Engineer: The target is a peptidylprolyl isomerase from Gemmatimonadota, an enzyme of the family that flips the peptide bond before proline. The sequence may be only one domain of it.
Target sequence: MSAGPARRALFRLLGLLPVALAAAGCTRSNPQVELRTRFGVVRIELDSARAPRTVANFLRYVDEGRYAGAAFYRVHHGEAQLMQPTVGVVQGGLWRGDSTRLLPPVPFESTRQTGLRHVDGTVSMAHFADPSSARAEFFIVLGEQPHLDFHDSTPAGMGYAAFGRVVEGMEIVRAIEQAPVRGELLRVPIPFRAARVK
The binder is a 90-residue minibinder.
Starting binder sequence: MLFLLFFSPSSFGNATKEEVKFFFDYAKLDLEDIFKKYKGSDEDYKEFKELMQEAYDSIDPDNPEDVRKFFEEIEELLELFYLLILKKNK

Folding the sequences together gives this model.
């Protein structure tokens, strides 16, 4: 007993309903961006649902080509004296770029508000004393670093706006973290190009 | 002063002229944003702009100690301006 034409048509309509619902839900998946370096690609997933303003700001830099000339340029090594996991950050952005490419600052989205945390591979925004001063400069976290999370509503306690995570190429981030430095500046910055993953 | 700012000015003594200029341009935008966002005093804004410009103009960019002091001073000026406005605005 094979399915007749009407039953196959019904199956196609029912199949379209589940697929359409799945497709409608999946059309809202988190955006991904590739950061291409001469050492390989770091792919990051951006949490647009939890940190929509911070993600939208970052994507404007990517989509508008504002990261032209961007690089990874700073490494901060965590203190290892207590046998803590190696903790640190790799910071990138427009550091030597054209400052006319800077957008207005992004409103601050704290980790208390978003539920995100600074753990190994977290992508987050650098800022000055005002937590809402972030623009283009971002960092990638190595190891768990809860001191970067929200602690209180004082300016010093607001922490940093986590907005994504590395989903591929974390070994490249670890290699950058080990590159030669003077102080915290890489002796040779590592240029990257940023593009959305289709 | 603040471990949460994520910048450590003392680590930046080997920055190039281009990196120093980018940082200065960025810092000037931040000062203006603080002034506008929090309704700062015109007199304070002008004074802090001048202090930042004096710091920038006084650098020998080939002297790492001058460069380190510059990053430190600019971050301190931005922080002081921000905290001053917060205190005045309660």
């Amino acid at each position: 007993m094979s399915a007749g034409p009407a039953r196959r048509a019904l199956f196609r309509l029912l199949g379209l309903l589940p697929v359409a619902l799945a497709a409608a839900g999946c059309t809202r998946s988190n955006p991904q961006v590739e950061l291409r370096t001469r050492f390989g690609v770091v792919r990051i997933e951006l949490d647009s649902a939890r940190a929509p303003r911070t993600v939208a700001n970052f994507l404007r830099y990517v989509d508008e080509g504002r990261y032209a000339g961007a690089a990874f340029y700073r490494v901060h090594h965590g203190e290892a004296q207590l046998m803590q996991p190696t903790v640190g950050v790799v910071q990138g952005g427009l550091w030597r770029g054209d400052s006319t490419r800077l957008l207005p600052p992004v409103p601050f989205e704290s980790t208390r508000q978003t539920g995100l945390r600074h753990v190994d591979g977290t992508v987050s925004m650098a800022h000055f004393a005002d937590p809402s001063s972030a623009r283009a400069e971002f960092f990638i976290v190595l190891g768990e670093q809860p001191h970067l999370d929200f602690h209180d509503s004082t300016p010093a306690g607001m922490g940093y706006a986590a907005f994504g995570r590395v989903v591929e190429g974390m070994e490249i981030v670890r290699a950058i973290e080990q590159a030669p430095v003077r102080g915290e500046l890489l002796r040779v910055p590592i240029p990257f190009r940023a593009a959305r993953v289709k | 002063m603040l471990f949460l700012l994520f910048f450590s000015p003392s680590s930046f003594g080997n920055a190039t002229k281009e990196e120093v200029k980018f940082f200065f341009d960025y810092a000037k935008l931040d000062l203006e944003d603080i002034f506008k966002k929090y309704k700062g005093s015109d007199e304070d804004y002008k004074e802090f702009k001048e202090l930042m410009q004096e710091a920038y103009d006084s650098i020998d960019p080939d002297n790492p100690e001058d460069v380190r002091k510059f990053f430190e001073e600019i971050e301190e000026l931005l922080e002081l301006f921000y905290l001053l406005i917060l205190k005045k605005n309660k």
What does the binding site look like, and how far can I trust what you tell me about it?

Analyst: The site is mostly loops. Greasy residues such as Leu94, Trp95, Leu102, Phe128 and Pro155 sit among charged ones: Arg96, Asp130, Arg135, Arg182 and Glu184. The starting binder covers it with its N-terminal loop, helix 1 and helix 3. As for trust, every structure and every outcome here is computed by a prediction model, and none has been tested in the lab.

Engineer: Start with helix 3. Tyr82 lies against the target's Ala129, Asp130 and Pro155. Does binding rise after Tyr82Glu?

Analyst: No, it is predicted to fall, and by a lot. The starting design stays the current lead. The model can't place Glu82 with confidence. The likely reason is that glutamate swaps an aromatic ring for a negative charge near the target's own negative Asp130.

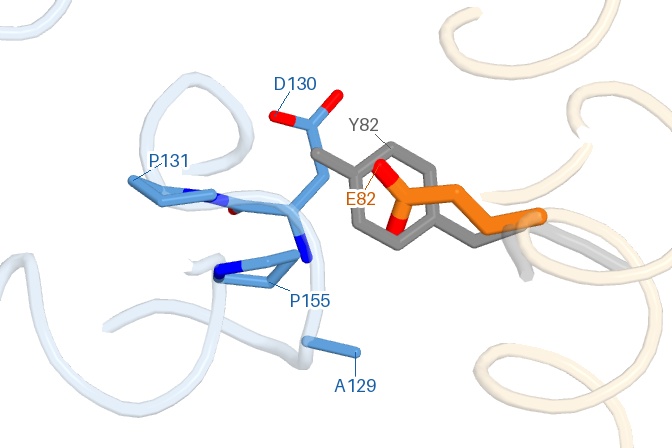
Close-up of Tyr82Glu laid onto the earlier design's pose, with the old side chain gray, the new one orange and target residues Ala129, Asp130, Pro131 and Pro155 blue. Throughout, dashed lines are the polar contacts of just the one model drawn; the text follows the consensus of the predictions, so the two can differ.

Engineer: Now a double mutant in helix 1, Glu19Leu with Phe22Leu. Glu19 hydrogen-bonds to Trp95 and forms a salt bridge with Arg96, while Phe22 fills in against Leu94, Trp95, Ser99 and Leu102. Would ordering it give me a better binder than I have now?

Analyst: No, a much worse binder, by prediction, so the lead is unchanged. Neither new leucine gets a reliable position. Leucine can't pair with Arg96, and it is smaller than phenylalanine and not aromatic, but the two mutations came together, so the blame can't be divided.

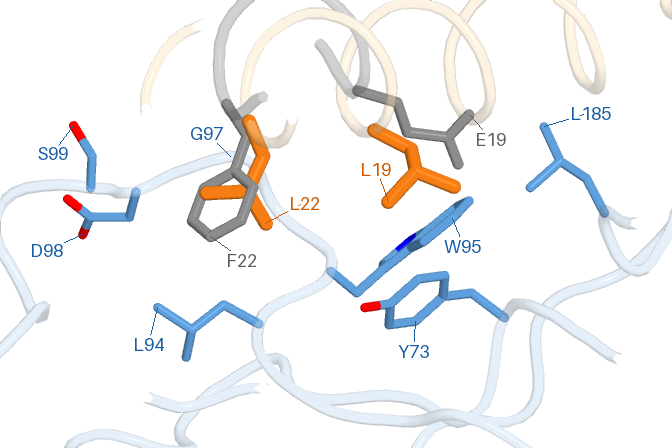
Close-up of Glu19Leu and Phe22Leu, with target residues Tyr73, Leu94, Trp95, Gly97, Asp98, Ser99 and Leu185.

Engineer: Next, Asn14Leu with Ile34Tyr. Asn14 is in a loop and rests on Arg182; Ile34, in helix 1, only grazes Asp130. Does the pair help or hurt?

Analyst: Hurts, according to the prediction, though less drastically than the previous two mutants. The lead stays. Both new side chains are poorly resolved, so there are no contacts to reason from. One possibility is that leucine, with no polar group, is a poor neighbor for the charged Arg182.

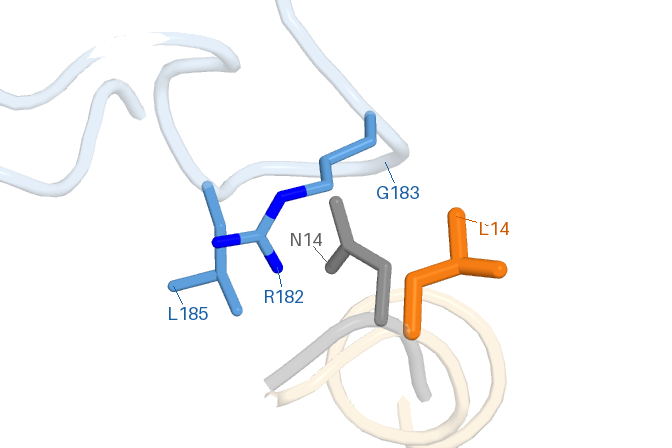
Close-up of Asn14Leu, with target residues Arg182, Gly183 and Leu185.

Engineer: Take Asp25Leu with Glu79His. Asp25, in helix 1, hydrogen-bonds to Ser99, and Glu79, in helix 3, lies against Ala129. Is this variant worse at binding the target than the current lead?

Analyst: Yes, it is predicted to be far worse, and the lead holds. Neither replacement settles into a trustworthy pose. Leucine can't make the hydrogen bond Asp25 makes, which may be part of the cause, but the histidine's share is unknown.

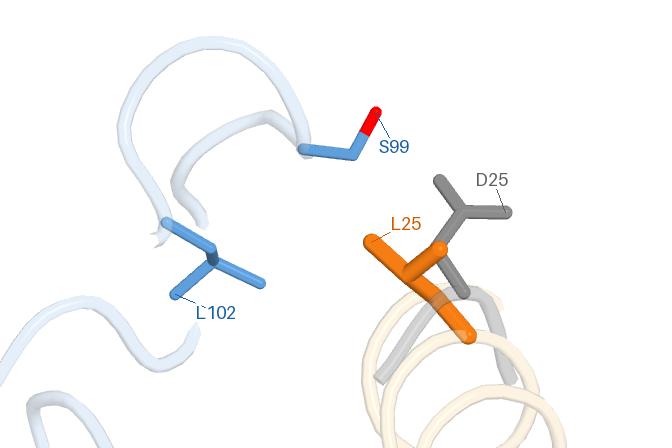
Close-up of Asp25Leu, with target residues Ser99 and Leu102.

Engineer: Would Glu75Gln make the binder better? Glu75 is in helix 3, at the fringe of Phe128.

Analyst: Probably not; it looks unchanged in the prediction, and the lead stays put. Gln75 has no lasting contact with the target, and small gains appear elsewhere, such as Leu4 against Phe128. A side chain that contributed so little probably had little to lose.

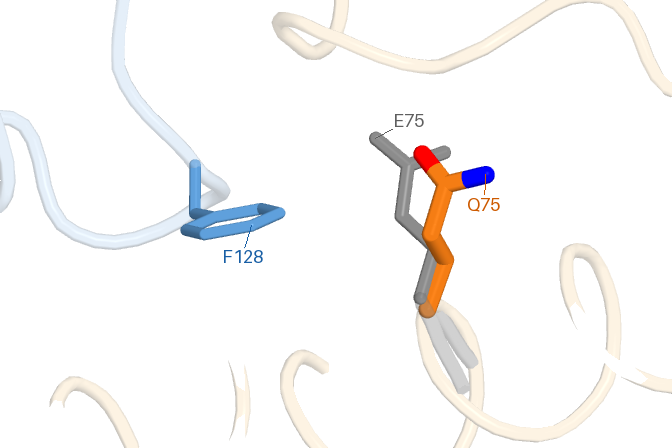
Close-up of Glu75Gln beside target residue Phe128.

Engineer: Back to helix 1, with Glu19Ile and Phe22Leu together. The old residues are the same pair that meets Trp95, with Glu19 also bridging to Arg96. Does binding rise this time?

Analyst: No, the model expects a large fall, and the lead is kept. Again the new side chains can't be placed confidently. Isoleucine, like leucine, has no charge to offer Arg96. Phe22Leu is in both mutants, so neither position is tested alone.

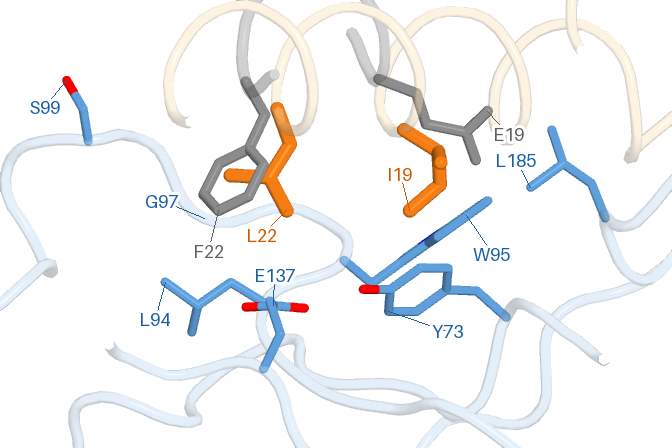
Close-up of Glu19Ile and Phe22Leu, with target residues Tyr73, Leu94, Trp95, Gly97, Ser99, Glu137 and Leu185.

Engineer: Position 14 again, now Asn14Tyr on its own. The asparagine sits on Arg182. Would ordering it give me a better binder than I have now?

Analyst: Yes, a better binder, by prediction, and Asn14Tyr becomes the current lead. Tyr14 still rests on Arg182, and Met1 now reaches Phe128 and Glu137. The likely gain is a larger, aromatic surface against the arginine. One blemish is that the binder's Asp30 now sits close to the target's Asp130, and both are negative.

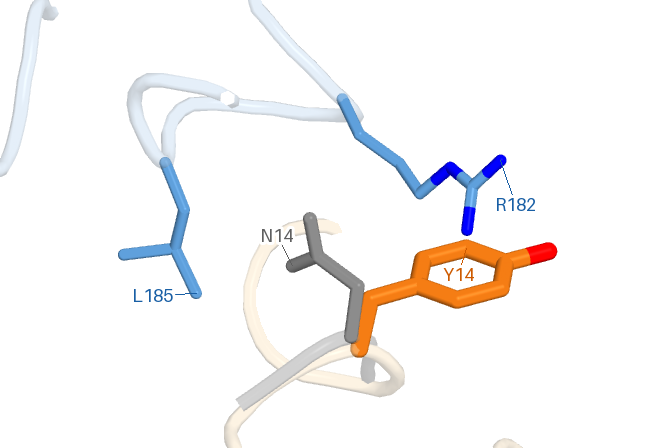
Close-up of Asn14Tyr, with target residues Arg182 and Leu185.

Engineer: On that lead, consider Lys37Arg. Lys37, in helix 1, hydrogen-bonds to Ser132. Does the mutation help or hurt?

Analyst: Neither; the prediction is about level, so the lead keeps its lysine. Arg37 forms a salt bridge with Asp130 and hydrogen-bonds to the backbone of Ser132, while Met1 loses its contacts. Both side chains are positive, which probably explains why they are interchangeable here.

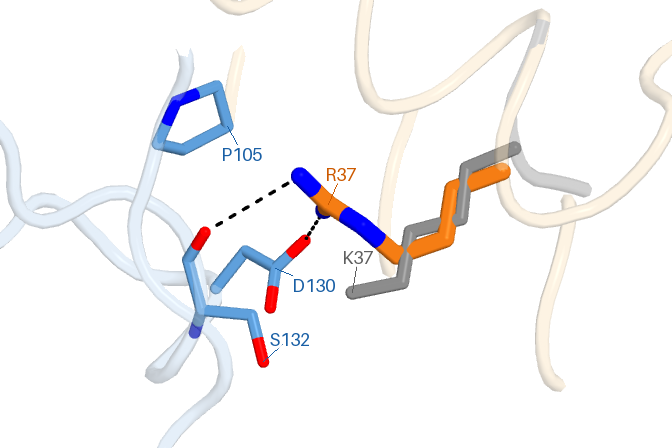
Close-up of Lys37Arg, with target residues Pro105, Asp130 and Ser132.

Engineer: Then Ser11Phe, in the loop before helix 1. Ser11 lies against Glu184. Is the variant worse at binding the target than the current lead?

Analyst: Yes, it is predicted to be worse, and the lead is unchanged. That is despite Phe11 touching more of the target: Arg74, Glu184 and Leu185. Neighboring Phe12 lets go of Trp95 and Met1 loses its contacts, but the contacts don't settle the cause.

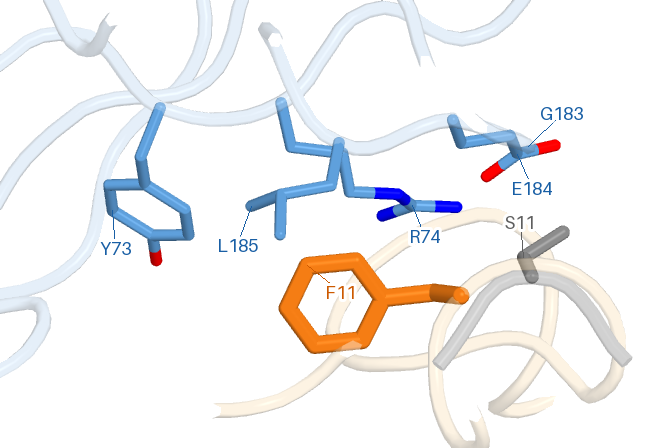
Close-up of Ser11Phe, with target residues Tyr73, Arg74, Gly183, Glu184 and Leu185.

Engineer: Would Tyr14Trp with Glu75Trp make the binder better? In this lead, Tyr14 covers Arg182 and Glu75 rests on Phe128.

Analyst: Probably not; it looks worse in the prediction, so the lead stands. Both tryptophans keep the contacts of the residues they replace, so the local picture doesn't explain the drop. Met1 does lose its contacts with Phe128 and Glu137, and the two mutations can't be separated.

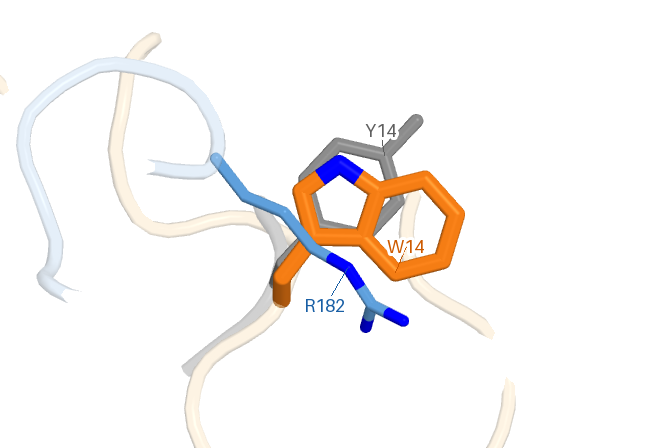
Close-up of Tyr14Trp beside target residue Arg182.

Engineer: Ile34 by itself now, as Ile34Thr. The isoleucine hardly meets Asp130. Does binding rise?

Analyst: Yes, it is predicted to rise, and the current lead now carries Asn14Tyr and Ile34Thr. Thr34 makes no lasting contact itself. Nearby, Lys37 hydrogen-bonds to the backbone of Ser132 and Tyr38 to Asp130, though Met1 loses its contacts. A small polar residue may simply suit this charged neighborhood better than a greasy one.

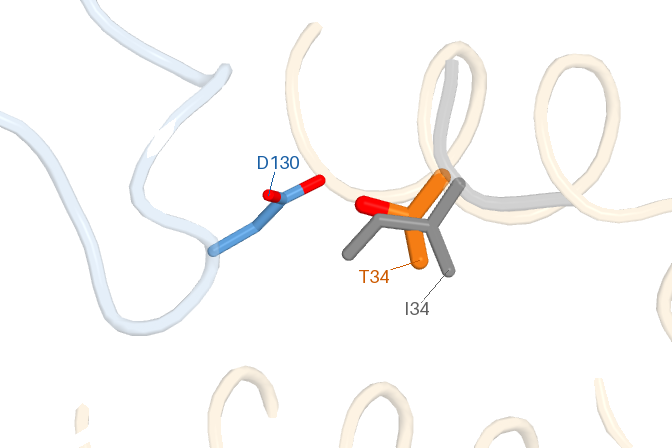
Close-up of Ile34Thr beside target residue Asp130.

Engineer: In the N-terminal loop, try Leu5Ile with Phe6Tyr. Both old residues lie on Phe128. Would ordering this give me a better binder than I have now?

Analyst: No, a worse binder, by prediction; the lead is kept. Tyr6 stays on Phe128, but Ile5 no longer does, making a backbone hydrogen bond to Tyr160 instead. Leu4 loses its own backbone bond to Tyr160. The lost greasy contact at position 5 may matter, but the pair isn't separated.

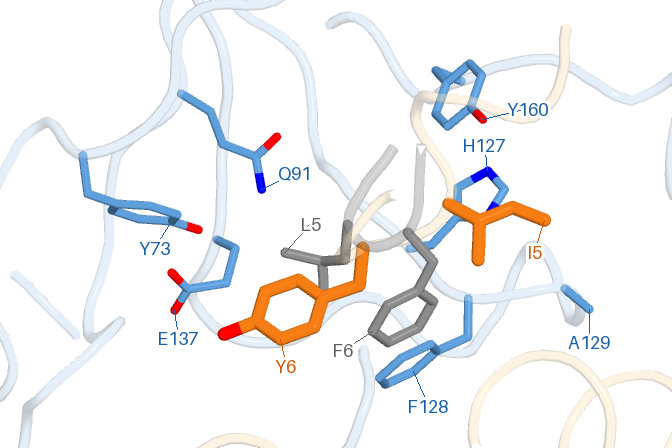
Close-up of Leu5Ile and Phe6Tyr, the old binder laid onto the new pose, with target residues Tyr73, Gln91, His127, Phe128, Ala129, Glu137 and Tyr160.

Engineer: Next, Tyr14His with Asp30Ile. Tyr14 covers Arg182, and Asp30, in helix 1, lies on Phe128. Does the pair help or hurt?

Analyst: Hurts, and badly, in the prediction. The lead holds. On paper the new contacts look fine: His14 rests on Arg182 and hydrogen-bonds to it, and Ile30 touches Phe128 and Ser133. Elsewhere, Phe22 loses Leu102. The contacts don't account for so large a drop, and either mutation could be responsible.

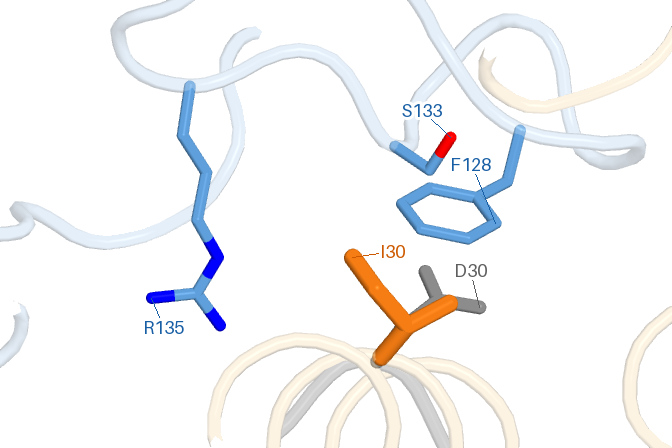
Close-up of Asp30Ile, with target residues Phe128, Ser133 and Arg135.

Engineer: Leu4Phe, then. Leu4 lies on Phe139 and Tyr160, and its backbone hydrogen-bonds to Arg74 and Tyr160. Is the variant worse at binding the target than the current lead?

Analyst: No, it is predicted to be equivalent, so the lead stays as it is. Phe4 gives up those contacts and rests on His76 instead. One greasy residue replaces another, and the loop seems able to resettle at no clear cost.

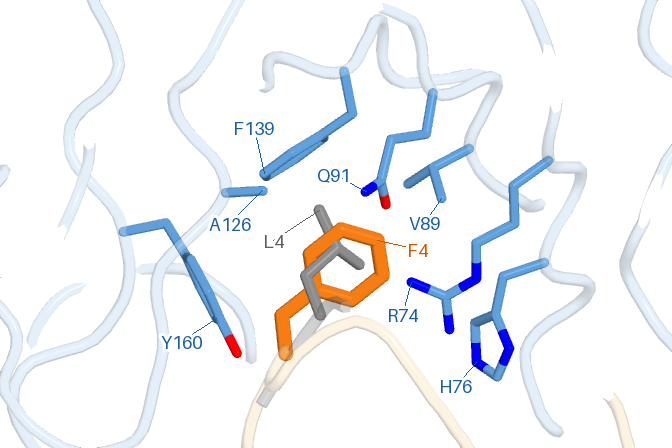
Close-up of Leu4Phe, with target residues Arg74, His76, Val89, Gln91, Ala126, Phe139 and Tyr160.

Engineer: Would Asp30Thr with Asp33Ser make the binder better? Both are in helix 1. Asp30 lies on Phe128, while Asp33 touches Pro105 and forms a salt bridge with Arg135.

Analyst: Probably, yes; the prediction is better, and both mutations join the current lead. Thr30 stays on Phe128. Ser33 stays on Pro105 and trades the salt bridge for a hydrogen bond to Arg135, while Thr34 now hydrogen-bonds to Asp130. Removing two negative charges near Asp130 while keeping polar side chains may be the benefit, but the two aren't tested apart.

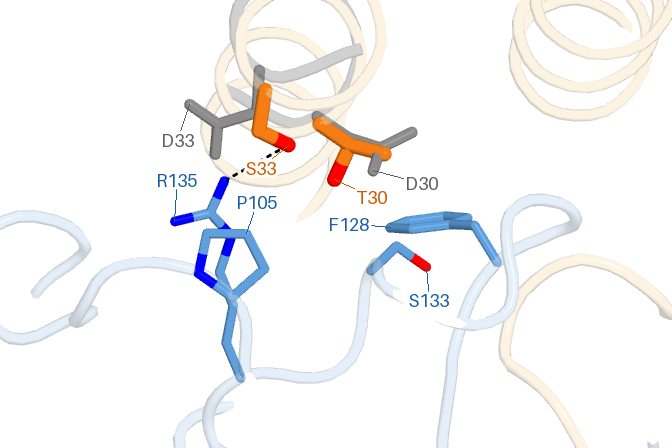
Close-up of Asp30Thr and Asp33Ser, with target residues Pro105, Phe128, Ser133 and Arg135.

Engineer: And Leu2Phe, near the start of the chain, where Leu2 scarcely meets Tyr160. Does binding rise?

Analyst: No, it is predicted to stay flat, and the lead keeps Leu2. Phe2 gains a backbone hydrogen bond to Tyr160, and Leu4 moves onto Phe139 and Tyr160. A backbone bond depends little on the side chain, so the extra ring may add nothing useful.

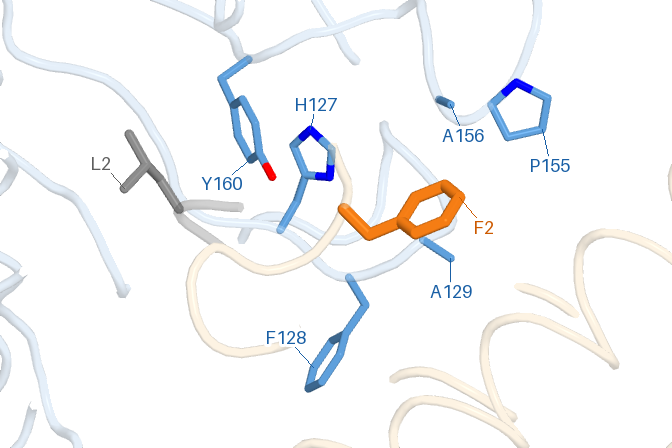
Close-up of Leu2Phe, the old binder laid onto the new pose, with target residues His127, Phe128, Ala129, Pro155, Ala156 and Tyr160.

Engineer: So which design comes out on top?

Analyst: The one with Asn14Tyr, Ile34Thr, Asp30Thr and Asp33Ser. It is predicted to be far better than the starting design, and its modelled interface is confident.
Final binder sequence: MLFLLFFSPSSFGYATKEEVKFFFDYAKLTLESTFKKYKGSDEDYKEFKELMQEAYDSIDPDNPEDVRKFFEEIEELLELFYLLILKKNK

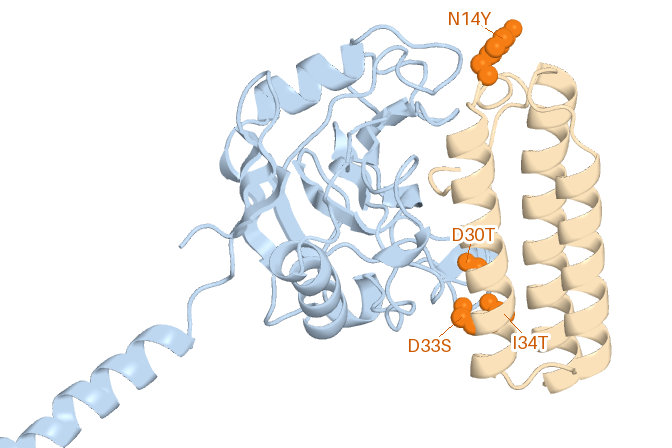
The whole final complex, target pale blue and binder pale orange, with the side chains that differ from the start as orange spheres.

Engineer: What does this target want from a binder?

Analyst: The predictions favor a greasy and aromatic core with well-placed polar partners. In helix 3, they favor an aromatic at 82, against Ala129, Asp130 and Pro155; a negative charge there is the clearest thing to avoid, since that mutation was tested alone. In helix 1, they favor keeping Phe22 against Leu94, Trp95 and Leu102, Glu19 for Trp95 and Arg96, and Asp25 for Ser99. Those three were only changed in pairs, so their separate weights are unknown.

Engineer: And around the charged residues?

Analyst: Facing Arg182, tyrosine at 14 is favored over asparagine. Leucine, tryptophan and histidine there all came in losing pairs, so the case against each is weaker. Near Asp130, the predictions favor threonine over isoleucine at 34, a positive residue at 37, whether lysine or arginine, and small polar residues at 30 and 33 rather than aspartates, though those two were changed together. Isoleucine at 30 looks risky, with the same caveat.

Engineer: Where is there freedom, and where is there a trap?

Analyst: Positions 2 and 4 accept either leucine or phenylalanine, and 75 accepts glutamine, all without a predicted change. Position 5 seems to prefer leucine on Phe128, but that rests on a double mutant. The trap is counting contacts: phenylalanine at 11 touches more of the target than serine does and is still predicted to be worse. A small residue is favored there.